Substitutions in a nanobody directed at Anopheles odorant-binding protein 2

The nanobody covers a surface of Anopheles odorant-binding protein 2 formed by the charged N-terminal helix, a largely hydrophobic patch in the middle of the chain and the aromatic C-terminal loop. All structures and outcomes described here are computed predictions, not laboratory measurements. Numbering is sequential along each chain and follows no antibody scheme.

Target sequence: MEQFRSECLRETGTTDDQIEQFNSPQSVQASHELRCYMYCMFRLHNVTRPNGELDLIDVYHAIPKQFNSIAMKVLAKCNKSTEPISDACERAYSHHRCWKETEPEHYHLF

Starting nanobody: EVQLQASGGGLVQAGGSLRLSCAASGRIFYNWQIAWFRQAPGKEREFVTAILGSGVVLSYTDSVKGRFTISRDNAKNTVYLEMNSLKPEDTAVYYCATVELPLGFLGYDPKDYEYWGQGTQVTVSS

Modelled complex:
Amino acid sequence: MEQFRSECLRETGTTDDQIEQFNSPQSVQASHELRCYMYCMFRLHNVTRPNGELDLIDVYHAIPKQFNSIAMKVLAKCNKSTEPISDACERAYSHHRCWKETEPEHYHLF
Amino acid sequence: EVQLQASGGGLVQAGGSLRLSCAASGRIFYNWQIAWFRQAPGKEREFVTAILGSGVVLSYTDSVKGRFTISRDNAKNTVYLEMNSLKPEDTAVYYCATVELPLGFLGYDPKDYEYWGQGTQVTVSS
């Protein structure tokens, strides 16, 4: 986790302040760099298809079983929200925004 | 594999203070959540507060706000719960627990946590 985080911060130019700002309650705005950070983290966790789409089965298996009910809720609600988004960074952001809006008390960006 | 050991409980008079410690074996990374739960006699375990491996403190349950403080010492791999202005209602077995959060879901229920320490008894006399 920390190695992936460090690599994605470096790759995208995202700052810790940008992540902290996004974690503020009710904040949903993200710079392009932060959106690409979200995609980079998905990619390094091996939950993306070659075309940049999320593989929802891989996402589900990457989440600890203790969170299955929350995971099922957000994945079911949010899996359609990224169509027809073509940019992988924008698509990753759309997932994170929808997760945060659906479960704001359980969401945290690392 | 993480093992947790909670300590620091005891008997204290109302208005007193105690500091609980939760020592972890094994490294607690940025994406781990470490929580204190408590269980009063005849009740379910309830969330008290939590801290992330990053040092971010999560909300406190309402009954302890302003009186309890969670903190972490990364060098000692230990999480603390500073309990001030203790009330008889704070009497419970206190547990620490942790879970890894790879995709950013926070846990507030006991079922959300994978690793549990043995409890430490806190008794507050009136």

Initially, CDR1 meets the target's N terminus, where binder Arg27 forms a salt bridge with target Glu2. CDR2 rests against target His108 and Phe110. CDR3 covers the hydrophobic patch around target Ile63 and Phe67 and makes backbone hydrogen bonds with target His106 and His108. Each variant is built on and compared with the running best, at first the starting nanobody.

Variant 1. G107L, in CDR3, is predicted to destabilize the complex. Binder Gly107 only grazes target Phe67, and with leucine the nanobody cannot be placed reliably. The loop may not accommodate a side chain here in this sequence, and the substitution is dropped.

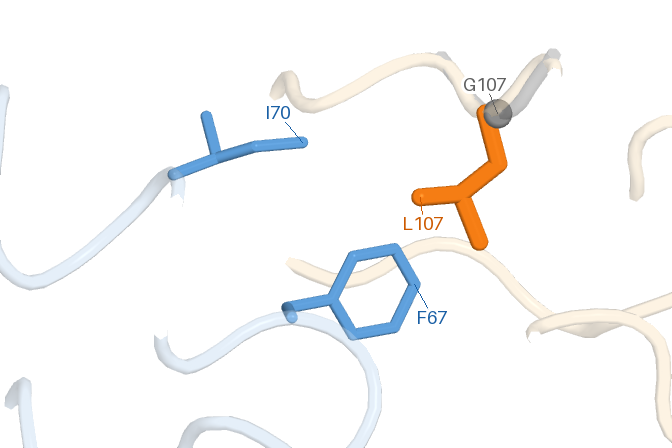
G107L beside target Phe67 and Ile70, with the old residue in gray, the new in orange and target residues in blue. In every panel, a dashed line is a polar contact in that particular model; only those that persist from model to model count as bonds in the text.

Variant 2. N31D, P102S and L103F together are predicted to leave stability about unchanged. Binder Leu103 contacts target Ala62 and Ile63, whereas Phe103 reaches Phe42, His45, Val47, Ala62 and Trp99. Binder Ser102 trades proline's packing against target Pro64 for a hydrogen bond to the Ala62 backbone, and binder Asp31 keeps target Met1 but loses Phe110. Gains and losses may cancel, and the starting nanobody remains the running best.

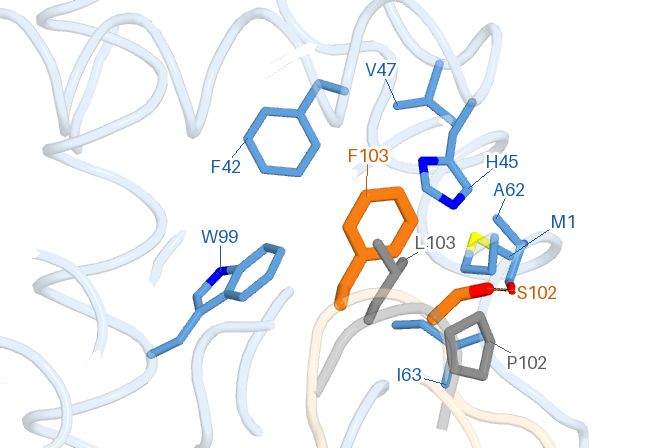
L103F and P102S with target Phe42, His45, Val47, Ala62 and Trp99.

Variant 3. Y30R, L103T and F105L are predicted to destabilize the complex greatly. No dependable binding mode emerges. In the running best, binder Tyr30 lies against target Glu2, Arg5 and Phe110, while binder Leu103 and Phe105 cover the hydrophobic patch. Reduced nonpolar surface or a positive charge beside target Arg5 could be responsible.

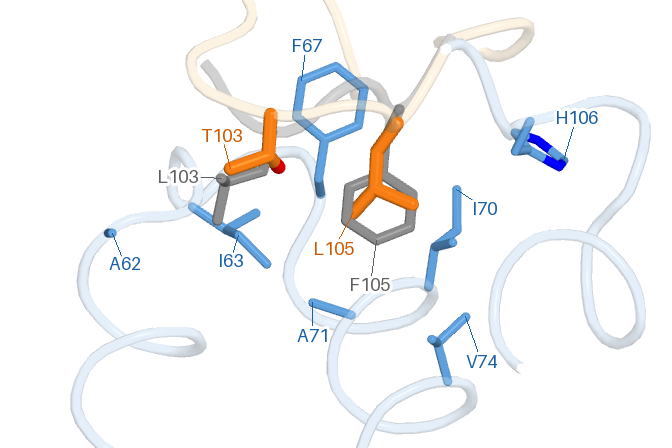
F105L and L103T with target Ala62, Ile63, Phe67, Ile70 and Val74.

Variant 4. V99K alone is predicted to destabilize the complex severely. Binder Val99 makes only marginal contact with target Phe67, yet lysine leaves the nanobody's position uncertain. A long, charged side chain at the base of CDR3 may disturb the loop.

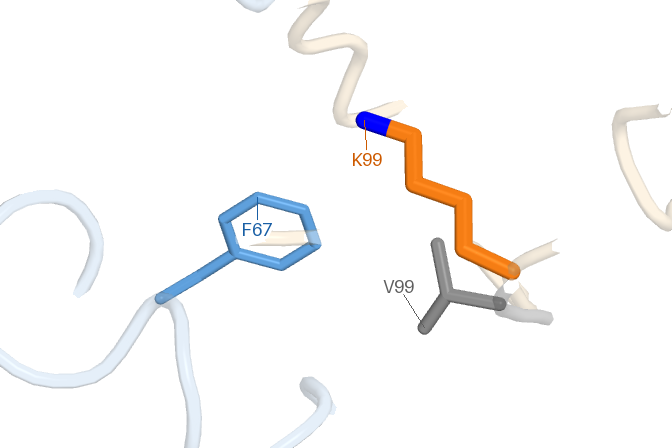
V99K near target Phe67.

Variant 5. E114Y is predicted to destabilize the complex. Binder Glu114, late in CDR3, just brushes target Gln66, and the tyrosine variant has no reliable placement. So slight a contact does not explain the result.

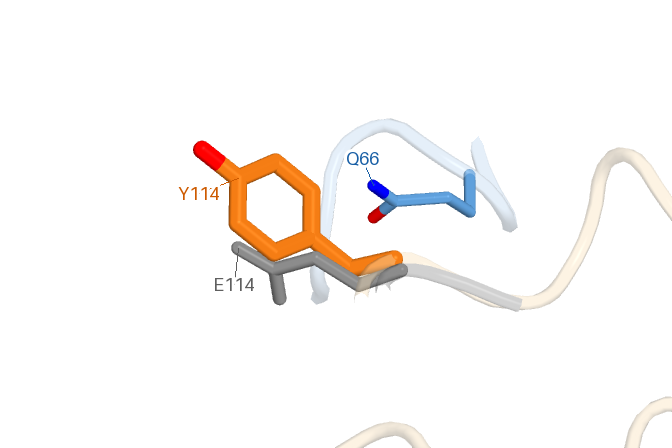
E114Y near target Gln66.

Variant 6. F29S, P102Y and L103F are predicted to stabilize the complex, and all three pass into the new running best. Binder Ser29 hydrogen-bonds to target Glu2, a polar pairing that replaces a ring laid against an acidic residue. Binder Tyr102 keeps target Pro64 and adds Met1, while binder Phe103 keeps target Ala62 and Ile63 and adds Phe42, His45, Val47 and Trp99. Binder Tyr30 loses its hydrogen bond to target Arg5 but packs against Met1 and bonds to its backbone, and binder Val56 now meets target His108. The ring at 103 plausibly fills its mostly nonpolar pocket better, but it also appears in variant 2 without net gain, so the credit belongs to the combination.

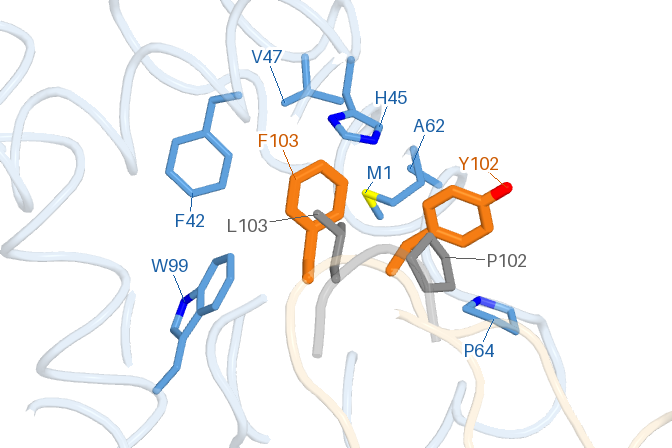
L103F and P102Y with target Met1, Phe42, His45, Val47, Pro64 and Trp99.

Variant 7. V56K, in CDR2, is predicted to destabilize the complex. Lysine contacts target His108 as valine does, but the bond from binder Ser29 to target Glu2 disappears, as does the packing of binder Leu106 against target Tyr107. The cost may therefore be indirect, and valine stays.

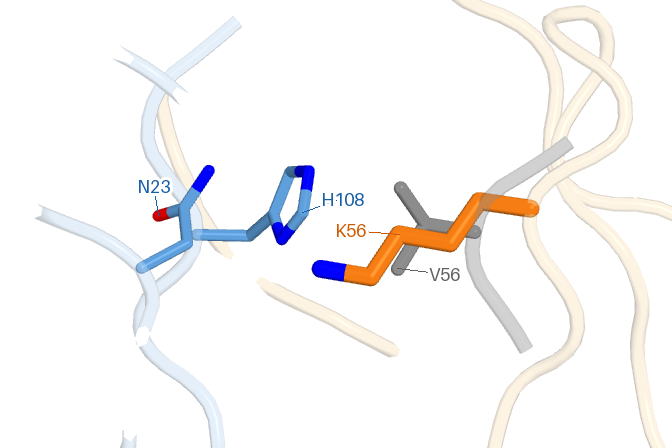
V56K with target Asn23 and His108.

Variant 8. Combining S29T, N31Y and L52F is predicted to destabilize the complex greatly. The resulting arrangement is too uncertain to interpret. Binder Asn31 and Leu52 both adjoin target Phe110 in the running best, so two added rings might crowd it, although no substitution can be singled out.

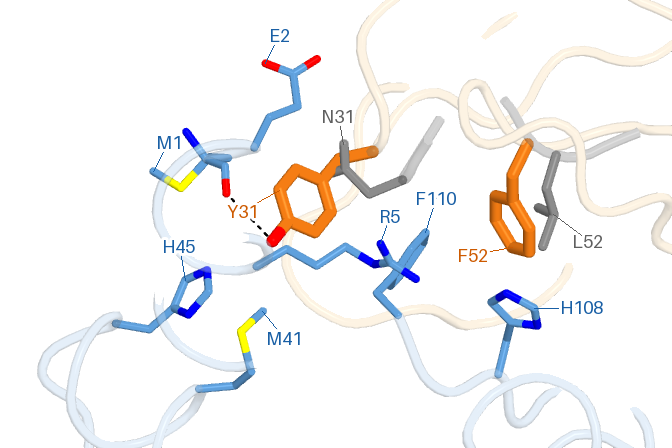
N31Y and L52F with target Met1, His108 and Phe110.

Variant 9. R27Y, F103Y and F105Y are predicted to destabilize the complex strongly. The nanobody finds no well-defined position. Replacing binder Arg27 removes the charge that pairs with target Glu2, and tyrosines at 103 and 105 would carry hydroxyls into mostly nonpolar surroundings. Either could be costly.

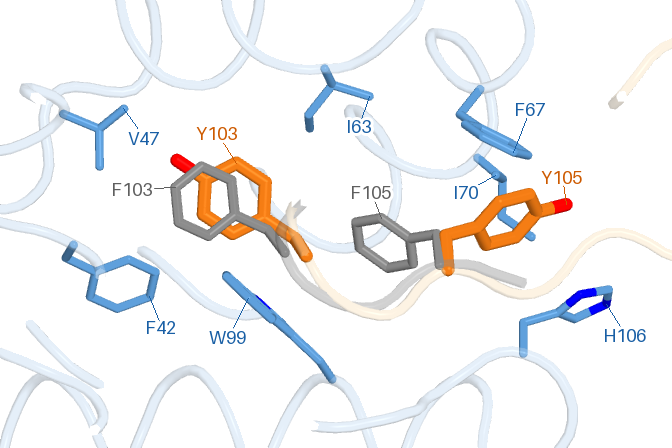
F103Y and F105Y with target Phe42, Val47, Ile63, Phe67, Ile70 and Trp99.

Variant 10. With L52H, F105Y and D112F, a large destabilization is predicted. No new contacts can be trusted. The substitutions add polarity where binder Leu52 meets target His108 and Phe110 and where binder Phe105 meets the hydrophobic patch, and they put a bulky ring beside target Phe67. F105Y is shared with variant 9, which makes it suspect without isolating it.

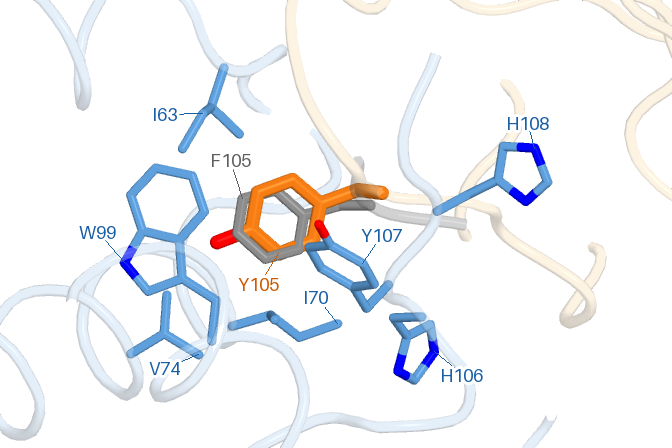
F105Y with target Ile63, Ile70, Val74 and Trp99.

Variant 11. N31W is predicted to destabilize the complex. Tryptophan retains asparagine's contacts with target Met1 and Phe110 and adds Met41. However, binder Arg27 and Ser29 both lose their polar links to target Glu2, and binder Val56 leaves target His108. The indole seems to gain its contact by displacing other parts of the nanobody.

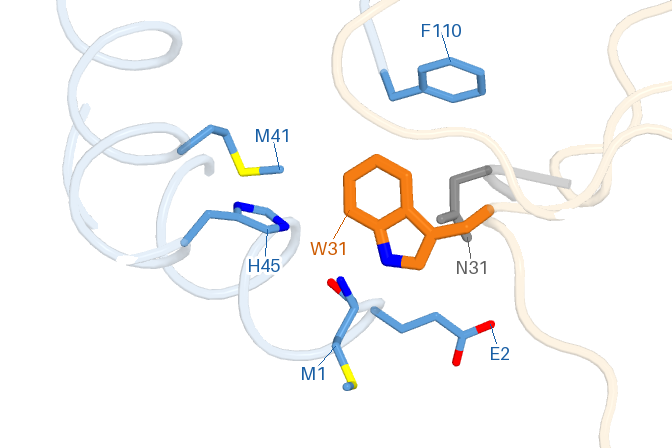
N31W with target Met1, Glu2, Met41 and Phe110.

Variant 12. N31G is predicted to destabilize the complex. Glycine scarcely reaches target Met1 and Phe110, binder Tyr30 parts from target Met1, and binder Ser29 loses its bond to target Glu2, although binder Phe103 gains target Val59. Taken with variant 11, this suggests that a modest side chain at 31 helps seat CDR1. Asparagine is retained.

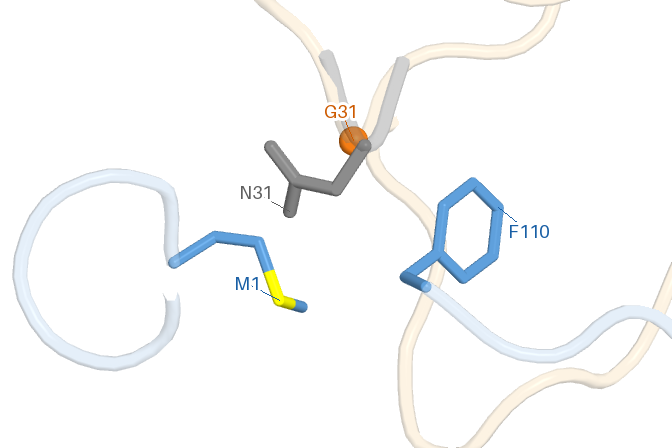
N31G with target Met1 and Phe110.

Variant 13. L52M, E100L and Y108E are predicted to destabilize the complex severely. No reliable geometry results. In the running best, binder Tyr108 hydrogen-bonds to the backbone of target Glu105 and lies against Glu105 and His106. Glutamate would forfeit the ring and bring like charges together. The changes to binder Leu52 and to Glu100, which only skims target Met1 and Pro64, may also contribute.

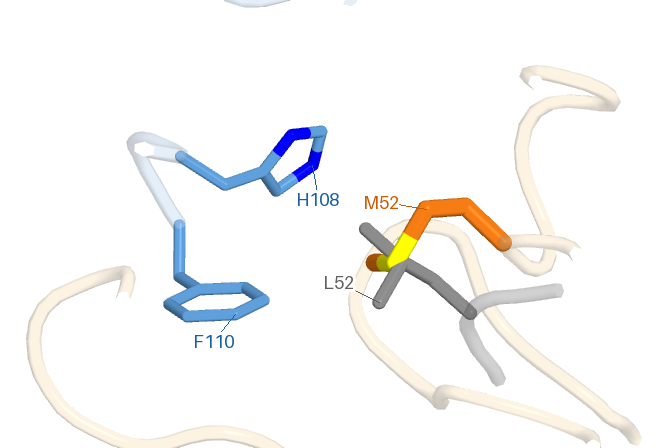
L52M with target His108 and Phe110.

Variant 14. Together, Y30L, L52V and V99I are predicted to destabilize the complex greatly. The binding mode is unresolved. Leucine lacks the ring and hydroxyl that binder Tyr30 presents to the target's N terminus, valine at 52 may fall short of target His108 and Phe110, and isoleucine at 99 adds bulk beside target Phe67. These possible costs cannot be separated.

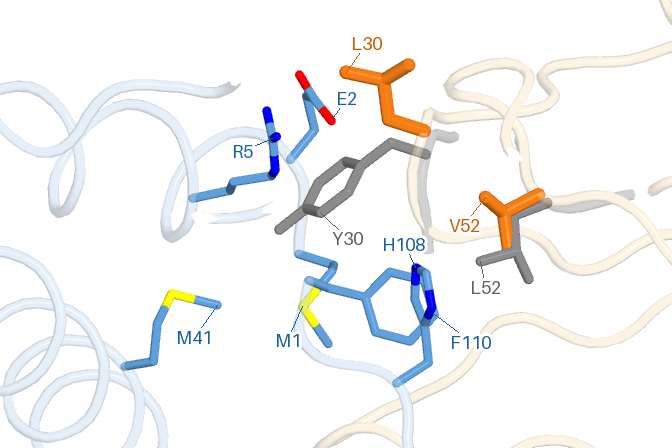
Y30L and L52V with target Met1, Glu2, Arg5, His108 and Phe110.

Variant 15. G107L is predicted to stabilize the complex greatly, and the variant becomes the running best. Binder Leu107 packs against target Phe67, which glycine hardly reaches. Binder Tyr102 moves from target Met1 to Ile63 and Phe67, binder Asp112 shifts from target Phe67 to Gln66, and binder Phe105 releases target Ile63. The same substitution is unfavorable in variant 1, so its effect depends on the changes from variant 6. Plausibly, binder Tyr102 and Leu107 jointly form a hydrophobic cluster around target Phe67.

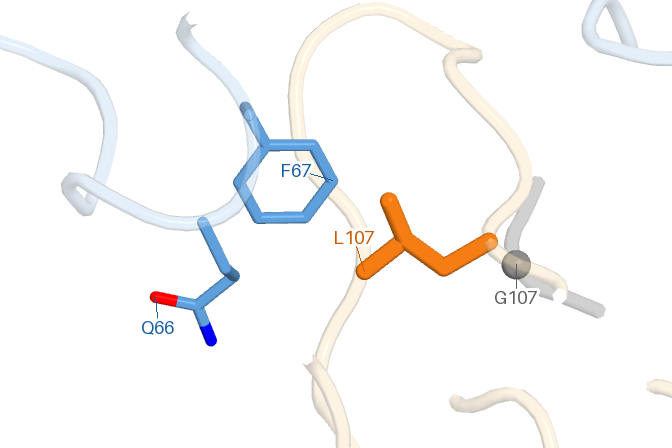
G107L with target Gln66 and Phe67.

Variant 16. N31S, L106I and K111D are predicted to destabilize the complex. Binder Ser31 and Ile106 preserve their predecessors' contacts, including the backbone bond from 106 to target His106, and neither residue at 111 engages the target consistently. Binder Tyr102 regains target Met1, but binder Leu52 loses target Phe110 and binder Phe103 loses target Ala62. These small shifts do not clearly explain the outcome.

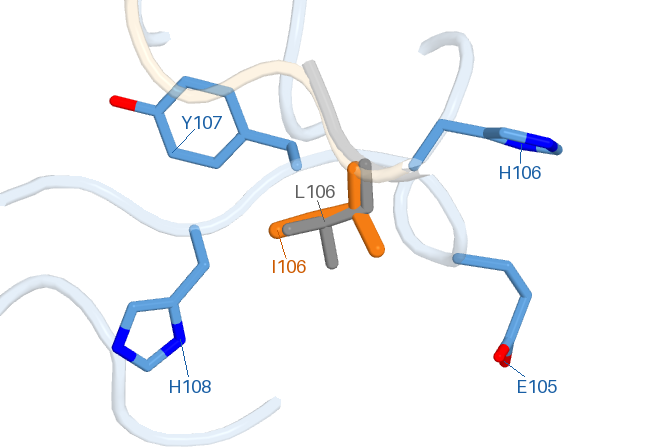
L106I with target Glu105, His106, Tyr107 and His108.

Variant 17. Y30W, G104N and L107F are predicted to destabilize the complex. Binder Trp30 packs like tyrosine but lacks its bond to the target Met1 backbone. Binder Asn104 keeps glycine's backbone pairing with target His108, adds a bond to that backbone and touches target Trp99 and Tyr107. Binder Phe103 and Phe105 also gain contacts. However, binder Phe107 meets target Gln66 and Asn68 instead of Phe67, binder Leu101 and Tyr102 also leave Phe67, and Tyr102 loses target Pro64. Breaking this cluster probably outweighs the gains.

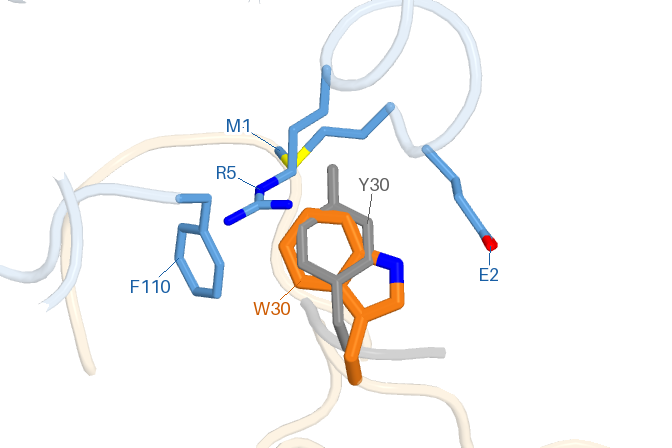
Y30W with target Met1, Glu2, Arg5 and Phe110.

The best design overall is variant 15, which carries F29S, P102Y, L103F and G107L. Its interface is modelled with confidence, and its complex is predicted to be far more stable than the starting one.

Final nanobody: EVQLQASGGGLVQAGGSLRLSCAASGRISYNWQIAWFRQAPGKEREFVTAILGSGVVLSYTDSVKGRFTISRDNAKNTVYLEMNSLKPEDTAVYYCATVELYFGFLLYDPKDYEYWGQGTQVTVSS

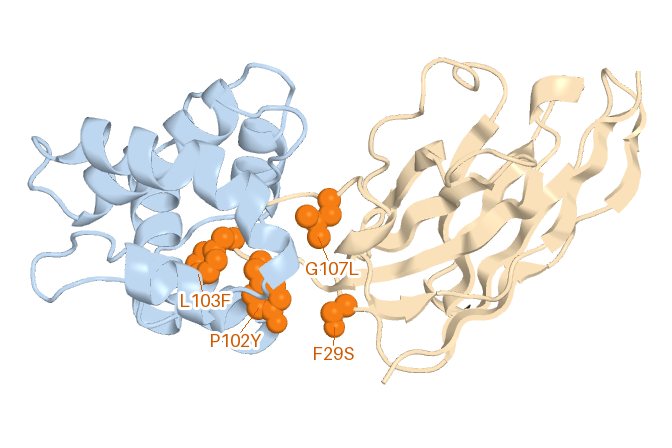
The final complex, with the target in pale blue, the nanobody in pale orange and side chains that differ from the start as orange spheres.

The predictions favor a hydrophobic CDR3. Binder Phe103 occupies the pocket lined by target Phe42, His45, Val47 and Val59, and binder Phe105 lies against target Phe67, Ile70, Val74 and Trp99. Binder Leu101, Tyr102 and Leu107 surround target Phe67, with Leu107 favored only in the sequence that already carries Ser29, Tyr102 and Phe103. Binder Gly104, Leu106 and Tyr108 hydrogen-bond to the backbone of the target's C-terminal loop, against which the aliphatic Leu52 and Val56 of CDR2 also rest. At the target's N terminus, the favored binder residues are more polar: Arg27 and Ser29 for target Glu2, Tyr30 for the target Met1 backbone, and a medium-sized Asn31. The predictions disfavor lysine at binder positions 56 and 99, tryptophan or glycine at 31, and tyrosine at 114. Less certainly, since the evidence comes from combined substitutions, they disfavor hydroxyls at 103 and 105, replacement of binder Tyr30, Leu52 or Tyr108, and added bulk that draws CDR3 away from target Phe67.